Reading the interface between a minibinder and a galectin

The starting design is a 75-residue minibinder that lays two helices against a galectin from Neoheterodontei.

Target sequence: MVRRIKQPPVPFVHFMDTESIQVITIKGRAPHGASRFSVYLQRGADAEPHEIAFVFDARFNFGNDHNKIVTNSKKGGAWGKEEHRHLAFPFYHDQDFKIKITVDDDSFKMKVNGQTFLEYEQKLSMKSINCIRIQNDILIHEVKLM

Starting binder sequence: MSPVTEAFLEAARESYLRGRAFLEAEAAREGLSEEEAARIADARRFLGEVYLSHVKYAMERFGMTREEYVEFQEQ

Backbone model:
């Protein structure tokens, strides 16, 4: 089943049937002055969930980070190792972008603007995950769940 | 109400009902710590706020009236 959710407010919190979700597409834009935005695949709607299969954090300027991509997972309340901090930052303020996350058997594969960007190994089973959360400095044009 | 507005609200409602069912099941587990119970209560409140924000957004952006919203909830 395909769901298209146009111009939802942020924070976007959506409970989904994880057995049916294979692809998540986010069309959006980081507005002028954006510090960071993030995408979480998590269990439940908590702001501080105990289980996160995948978080993608795009940091324009956040803490000591400038133009950094950070990915991680959280198991039993404990964060794993941050990954992908060395990737070239693909976002610009006030420019539309498209993020496509494909959920494979053992990984999350991400494209940005049609180009392969990163792959994140699944450290937790998606079977325990039931919620996507998108938050912070992002304007969402559309979320598509396939 | 337009098909676009109806589809938007249907997706929000399905998400909300799934989230409520999940959180109700979590709240019903035996042996919850005070911390766990507080997190579940916070999550329930937040889920409701997100749902209401979608409803307000539909009213503001799609021109949906309060009467149209009530009819949607009754379907």
């Amino acid at each position: 089943m395909v769901r298209r959710i146009k111009q939802p407010p942020v924070p976007f919190v959506h409970f989904m049937d994880t057995e049916s979700i294979q692809v998540i597409t986010i069309k959006g834009r980081a507005p002028h002055g954006a510090s960071r935005f993030s995408v979480y695949l998590q269990r439940g709607a908590d702001a501080e969930p105990h289980e996160i299969a995948f978080v993608f954090d795009a940091r324009f300027n956040f803490g000591n980070d400038h133009n950094k991509i950070v990915t991680n997972s959280k198991k039993g309340g404990a964060w794993g190792k941050e990954e992908h901090r060395h990737l070239a930052f693909p976002f610009y303020h006030d420019q539309d972008f498209k993020i496509k996350i494909t959920v494979d058997d053992d990984s999350f594969k991400m494209k940005v603007n049609g180009q392969t960007f990163l792959e994140y190994e699944q450290k937790l089973s998606m079977k325990s995950i039931n919620c996507i959360r998108i938050q912070n400095d992002i304007l969402i044009h559309e979320v598509k769940l396939m | 109400m337009s098909p676009v507005t109806e589809a938007f609200l249907e997706a929000a409602r399905e998400s909300y009902l799934r989230g409520r069912a999940f959180l109700e099941a979590e709240a019903a587990r035996e042996g919850l710590s005070e911390e766990e119970a507080a997190r579940i209560a916070d999550a329930r409140r937040f889920l409701g706020e997100v749902y209401l924000s979608h409803v307000k957004y539909a009213m503001e952006r799609f021109g949906m009236t309060r009467e149209e919203y009530v009819e949607f909830q009754e379907q």

Helix 1 reaches from Phe8, on the target's Pro8 and Pro9 loop, across strands carrying target Arg3, Ile5, His14 and Phe15, to Phe22 and Glu26 beside target Arg43. Helix 2 runs back from target Asp46, over Val13, to Pro9 and Gln7. All structures and binding effects here come from computation, not measurement.

Each step alters the parent, meaning the best design so far. Residues belong to the binder unless identified as the target's.

Step 1. F8W enlarges the ring resting on target Pro8 and Pro9, while R39N removes a salt bridge to target Asp46. The variant probably binds far less strongly than the parent and is dropped. It has no reliable modelled position on the target, so there are no new contacts to show which change matters.

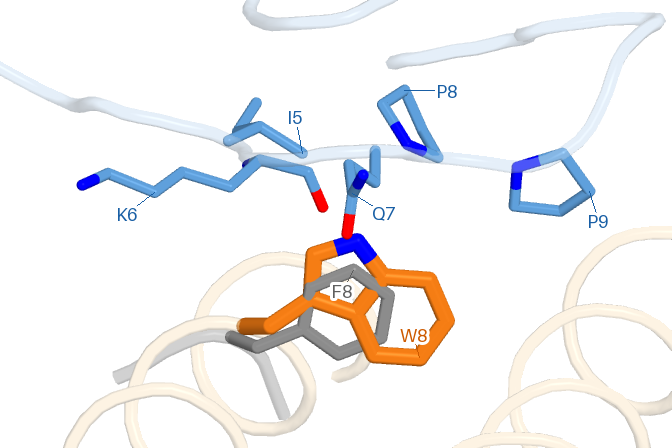
F8W beside target Pro8 and Pro9, with the old side chain gray, the new one orange and target residues blue. Throughout, dashed lines are the polar contacts of just the one model drawn; the discussion ignores those that don't recur across predictions.

Step 2. F8S trades the ring on the target's prolines for a small hydroxyl group, and R39L puts a hydrocarbon opposite target Asp46. With these changes, the target is predicted to find the binder a far looser partner. No convincing complex forms, and the parent stays. Giving up ring packing and charge pairing together may be too costly.

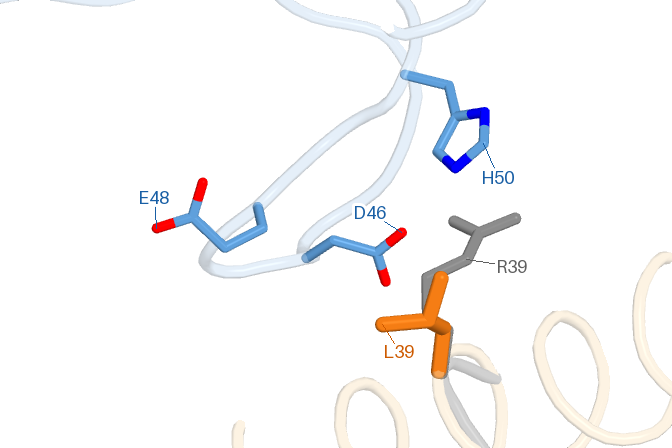
R39L near target Asp46, Glu48 and His50, with the variant laid onto the parent's pose.

Step 3. R18K changes the positive side chain lying on target Phe15 and Met16, and F46Y adds a hydroxyl to the ring on target Val13 and Ala45. Once both are made, the binder is expected to grip about as tightly as the parent, which is kept. Lys18 stays on target Phe15 and exchanges target Met16 for a salt bridge to target Asp17, while Tyr46 retains the old packing. Both preserve much of the original chemistry, which may explain the even result.

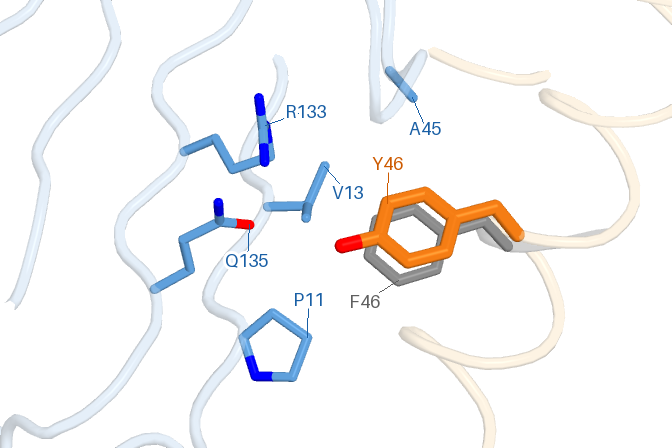
F46Y with target Pro11, Val13 and Ala45.

Step 4. F22L replaces the ring against target Phe15, Arg43 and Gly44, and L47I moves the branch point of another side chain touching target Phe15. Introduce them and the prediction is a large decline in binding, so neither is kept. The binder's placement becomes uncertain. Both residues remain hydrophobic, which suggests that shape matters around target Phe15.

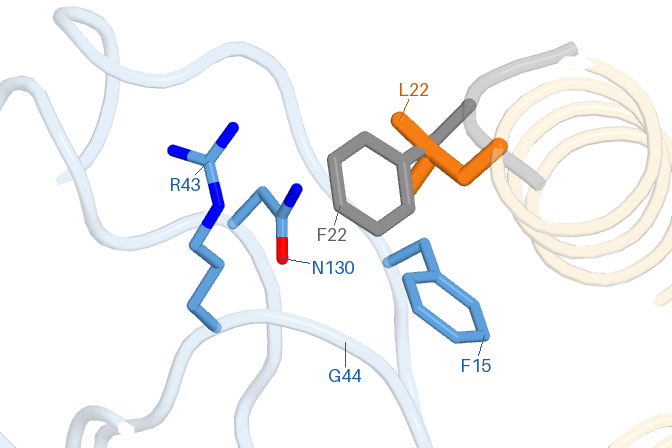
F22L with target Phe15, Arg43 and Gly44.

Step 5. S15F replaces a serine that sits against target His14 and hydrogen-bonds to the backbone of target Phe15. This change is a major predicted setback for binding and is discarded. Although no trustworthy arrangement emerges, the likely reason is simple: phenylalanine cannot make that hydrogen bond and needs much more room.

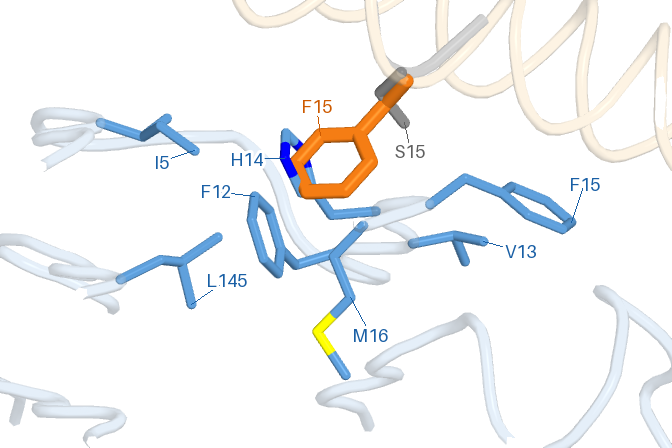
S15F near target His14 and Phe15, with the variant laid onto the parent's pose.

Step 6. L47S puts a small polar residue where leucine meets target Phe15, and V50M lengthens the side chain on target Val13. This variant is predicted to bind much less strongly, and the parent stands. The model cannot settle on a complex. Lost hydrophobic cover at 47 or crowding at 50 could be responsible.

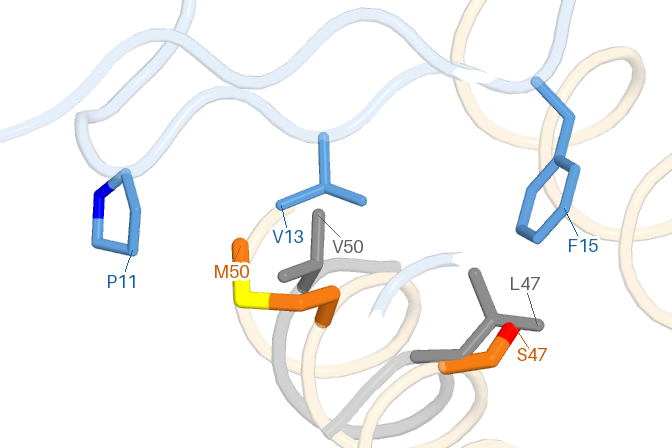
V50M and L47S with target Pro11, Val13 and Phe15.

Step 7. F22V shrinks the residue against target Phe15, Arg43 and Gly44, while E26Y replaces the acid paired with target Arg43. If these are built in, the target is expected to find a much looser partner, so both are set aside. The binding geometry is unresolved, perhaps because the area around target Arg43 loses packing and charge pairing at once.

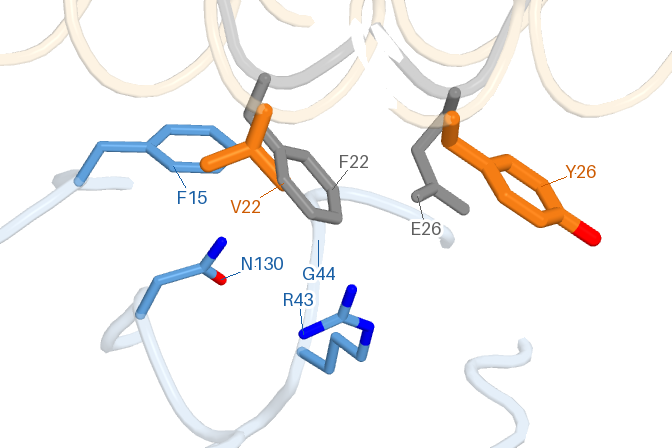
F22V and E26Y near target Phe15 and Arg43, with the variant laid onto the parent's pose.

Step 8. A11S adds a hydroxyl to the alanine on target Ile5, and R39Y replaces the arginine paired with target Asp46. The modelled binder now grips more loosely than the parent, which remains. Ser11 only grazes target Arg3, Ile5 and His14, and Tyr39 touches target Asp46 without a salt bridge. Either weakened contact could explain the loss.

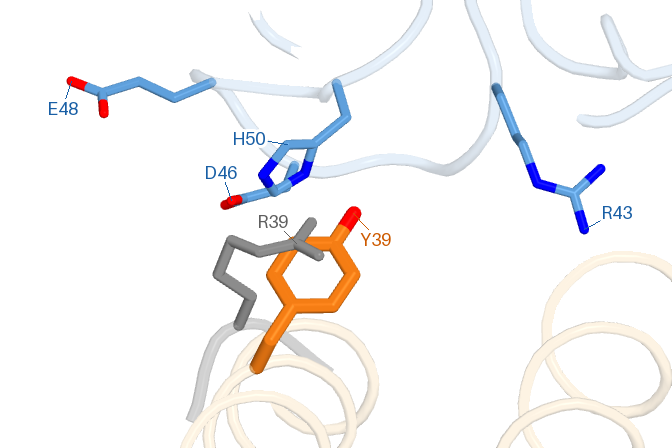
R39Y with target Arg43, Asp46 and Glu48.

Step 9. S15F again replaces the serine bonded to the backbone of target Phe15. With it, Y57W replaces a tyrosine that lies on target Gln7 and Pro9 and hydrogen-bonds to the former's backbone. Introduce the pair and computed binding declines steeply, with no dependable structure, so neither goes forward. S15F alone has a similar effect, leaving little to learn about Trp57.

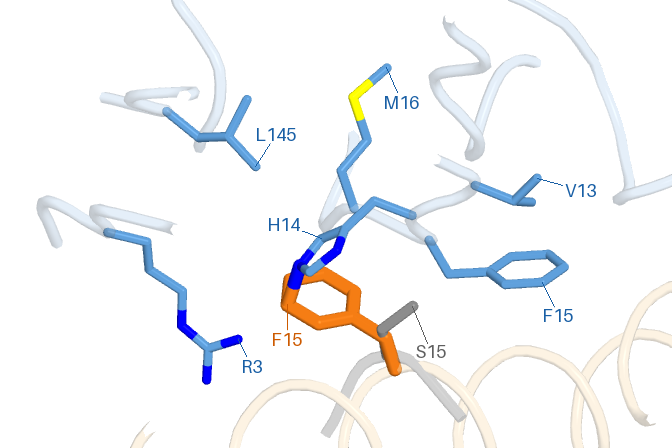
S15F with target Val13, His14, Phe15 and Met16.

Step 10. F22S removes the ring against target Phe15, Arg43 and Gly44, while A43Y enlarges an alanine that just brushes target Ala45 and Asp46. Together they are a severe predicted setback and are dropped. The binder cannot be placed with confidence. A new ring at 43 apparently fails to replace the one at 22, and may add trouble of its own.

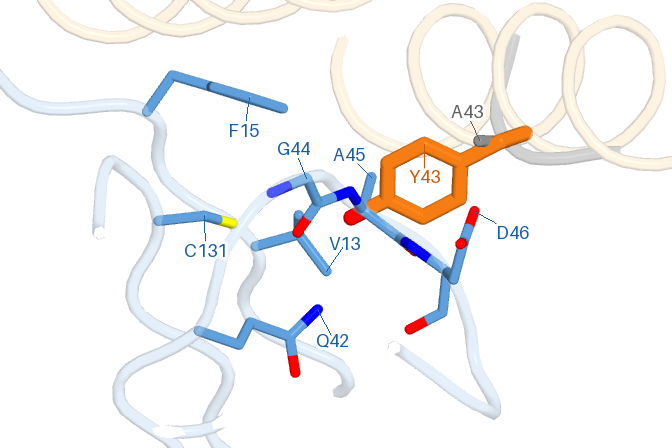
A43Y near target Gly44, Ala45 and Asp46, with the variant laid onto the parent's pose.

Step 11. A43E lengthens that same alanine beside target Ala45 and Asp46, and H54M replaces the histidine on target Pro9. The variant is predicted to bind far more strongly and becomes the parent. Glu43 lies along target Gly44, Ala45 and Asp46 and hydrogen-bonds to the backbone of target Ala45, while Met54 offers target Pro9 a nonpolar surface. One or both gains seem to outweigh the costs: Glu43 sits near the like charge of target Asp46, and Arg39 loses its salt bridge to that residue.

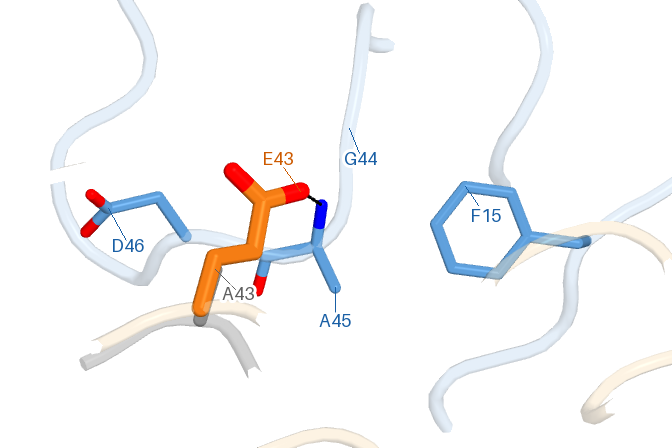
A43E with target Gly44, Ala45 and Asp46.

Step 12. F22R puts a positive charge in place of the ring on target Phe15, Arg43 and Gly44, and M54I puts a branched residue on target Pro9. The target is predicted to find this a far looser partner, and the parent is retained. No clear binding mode appears. Repulsion from target Arg43 is plausible, though a poor fit at 54 cannot be excluded.

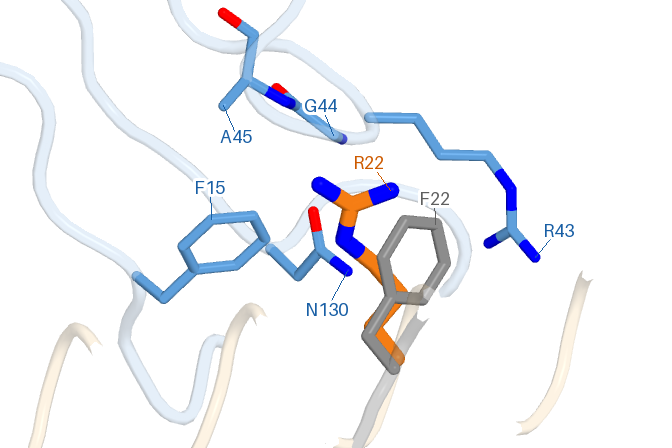
F22R near target Phe15 and Arg43, with the variant laid onto the parent's pose.

Step 13. E43R reverses the charge of the residue bonded to the backbone of target Ala45 and close to target Asp46. Once it is made, the binder is expected to grip more loosely, so Glu43 stays. Arg43 forms a salt bridge with target Asp46 but gives up the hydrogen bond and the packing against target Gly44 and Ala45. Elsewhere, Val50 leaves target Val13 and Tyr57 gains target Pro8. Fitting this loop's backbone seems to be worth more than complementing its charge.

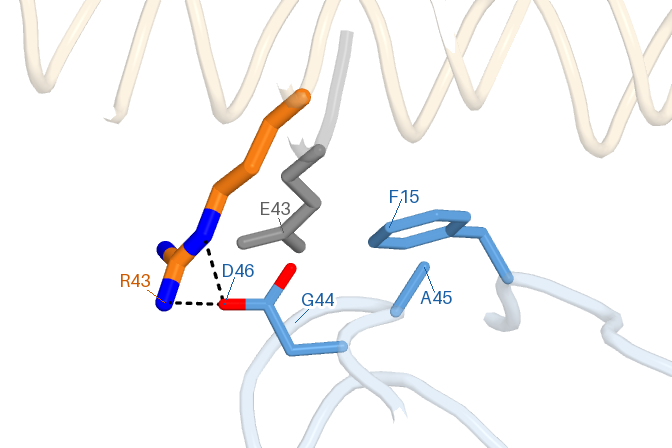
E43R with target Gly44, Ala45 and Asp46.

Step 14. F22L replaces the ring on target Phe15, Arg43 and Gly44, and F46E swaps the ring on target Val13 and Ala45 for an acid. Introduce both and predicted binding falls sharply, leaving the parent in place. The binder shifts: Leu22 meets target Asp17, while Glu46 touches target Phe15 and Ala45 and bonds to the latter's backbone. Ser15 gains a hydrogen bond to target His14, but Phe8, Ala11 and Arg18 come off target Pro8, Ile5 and Phe15, respectively. Arg18 also approaches target Arg3, and Arg39 target Arg43. Lost packing and repulsion probably outweigh the new bonds.

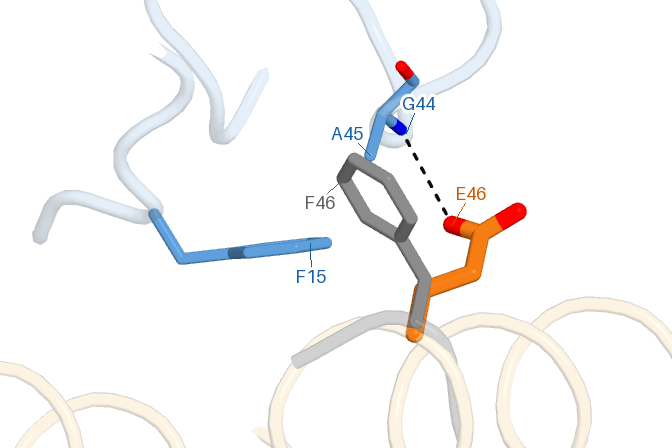
F46E near target Phe15, Gly44 and Ala45, with the parent laid onto the new pose.

Step 15. V50I adds a carbon to the side chain on target Val13, and R61Q neutralizes a residue with no consistent target contact. The pair is a predicted improvement for binding and is carried forward. Ile50 still rests on target Val13, and Gln61 has no steady partner. Isoleucine may fill the space better, but the contacts do not explain the gain or assign it to either change.

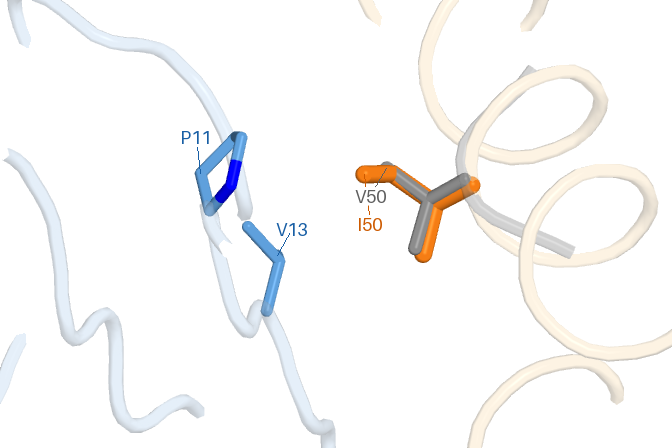
V50I with target Pro11 and Val13.

Step 16. A11E puts an acid where alanine meets target Ile5, and G19A adds a methyl where glycine skims target Phe15. The variant probably binds much less strongly, according to the prediction, and is dropped. Glu11 touches target Ile5 and forms a salt bridge with target Arg3, Ala19 meets target Phe15, and Arg18 loses a contact with target Asp17. These contacts hardly explain so large a loss, though the added bulk might hold helix 1 away from the target.

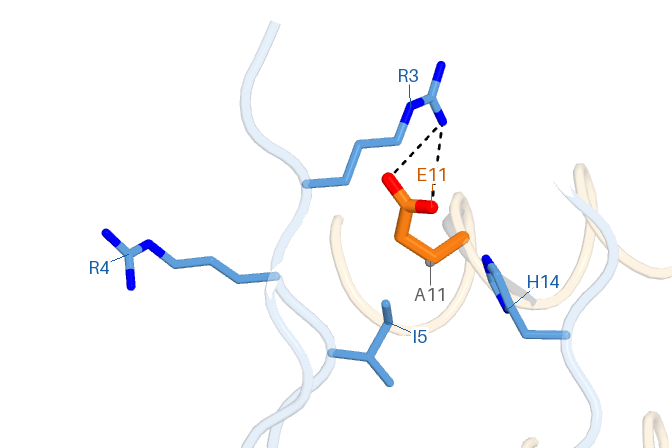
A11E with target Arg3, Ile5 and His14.

Step 17. G19S gives the glycine beside target Phe15 a polar side chain, and F46Y adds a hydroxyl to the ring on target Val13 and Ala45. With both installed, the target is expected to find a much looser partner, and the parent stays. No reliable complex is obtained. Since Tyr46 is tolerated in step 3, suspicion falls on crowding at 19, although that step has a different parent and companion change.

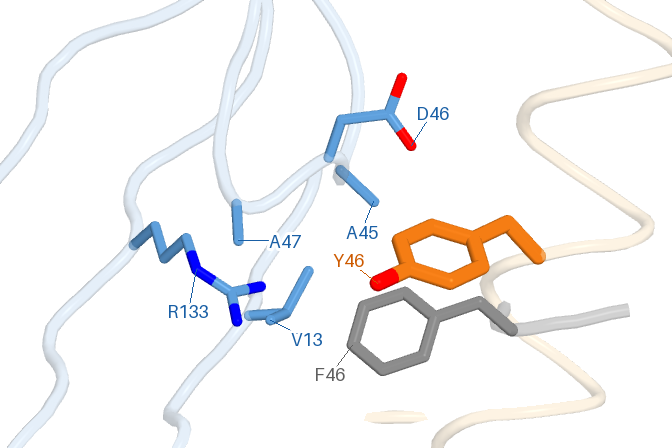
F46Y with target Val13, Ala45 and Asp46.

Step 18. Y57S trims the tyrosine that lies on target Gln7 and Pro9 and bonds to the backbone of target Gln7. Once it is made, the binder is predicted to grip more tightly, and it becomes the parent. Ser57 still touches target Pro9, and Gln61 now supplies the hydrogen bond to target Gln7. Removing the ring plausibly lets the glutamine, one helical turn away, reach the backbone.

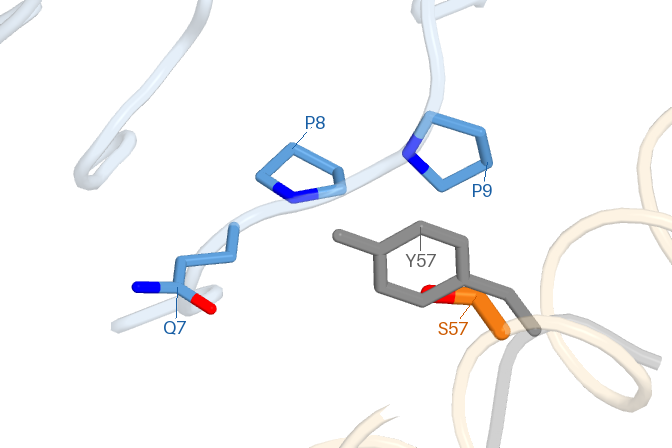
Y57S with target Gln7, Pro8 and Pro9.

Step 19. A11Q lengthens the residue on target Ile5, and F22D substitutes a short acid for the ring on target Phe15, Arg43 and Gly44. Introduce these and you get a large computed decline in binding, so neither is kept. The binder finds no well-defined position. Aspartate seems a poor neighbor for target Phe15, and bulk at 11 may contribute.

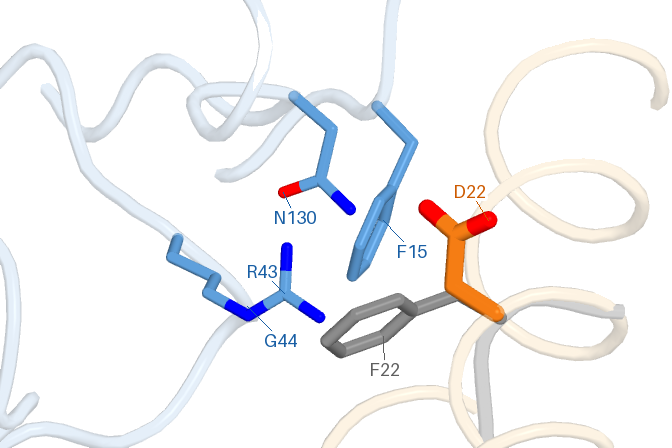
F22D near target Phe15, Arg43 and Gly44, with the variant laid onto the parent's pose.

The best design is the one from step 18, carrying A43E, V50I, H54M, Y57S and R61Q. It is predicted to bind far better than the starting design, and its interface is modelled with confidence.

Final binder sequence: MSPVTEAFLEAARESYLRGRAFLEAEAAREGLSEEEAARIADERRFLGEIYLSMVKSAMEQFGMTREEYVEFQEQ

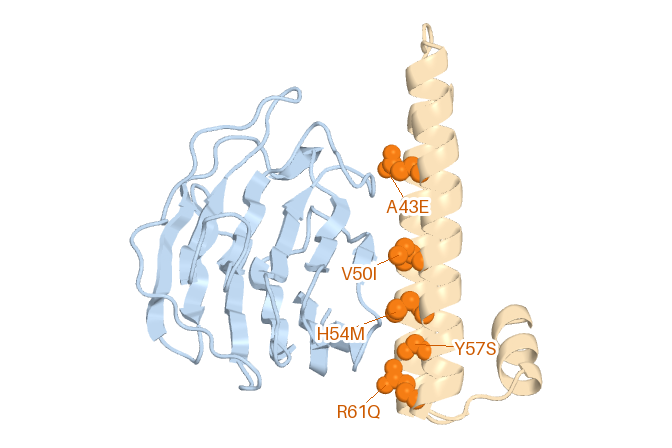
The final complex, with the target pale blue, the binder pale orange and side chains that differ from the start as orange spheres.

The predictions favor a hydrophobic center, with Phe22 and Leu47 against target Phe15, and Phe46 and Ile50 against target Val13. Every variant lacking Phe22 fares much worse, though each carries a second change. Where helix 1 crosses the target's strands, small residues appear best: Ala11, Gly19 and, on the most direct evidence, Ser15 with its backbone hydrogen bond. Glu14 and Glu26 supply acids for target Arg3 and Arg43, while Arg18 lies along target Phe15 to Asp17.

At the target's loops, the predictions favor nonpolar cover for the prolines, from Phe8 and Met54, and polar side chains that reach the backbone. Glu43 bonds to target Ala45 and is preferred to arginine despite the neighboring acid. With a small serine at 57, Gln61 bonds to target Lys6 and Gln7. The predictions argue against adding bulk at 11, 15 or 19, removing the rings at 22 or 46, and buying a salt bridge at the expense of close packing and backbone hydrogen bonds.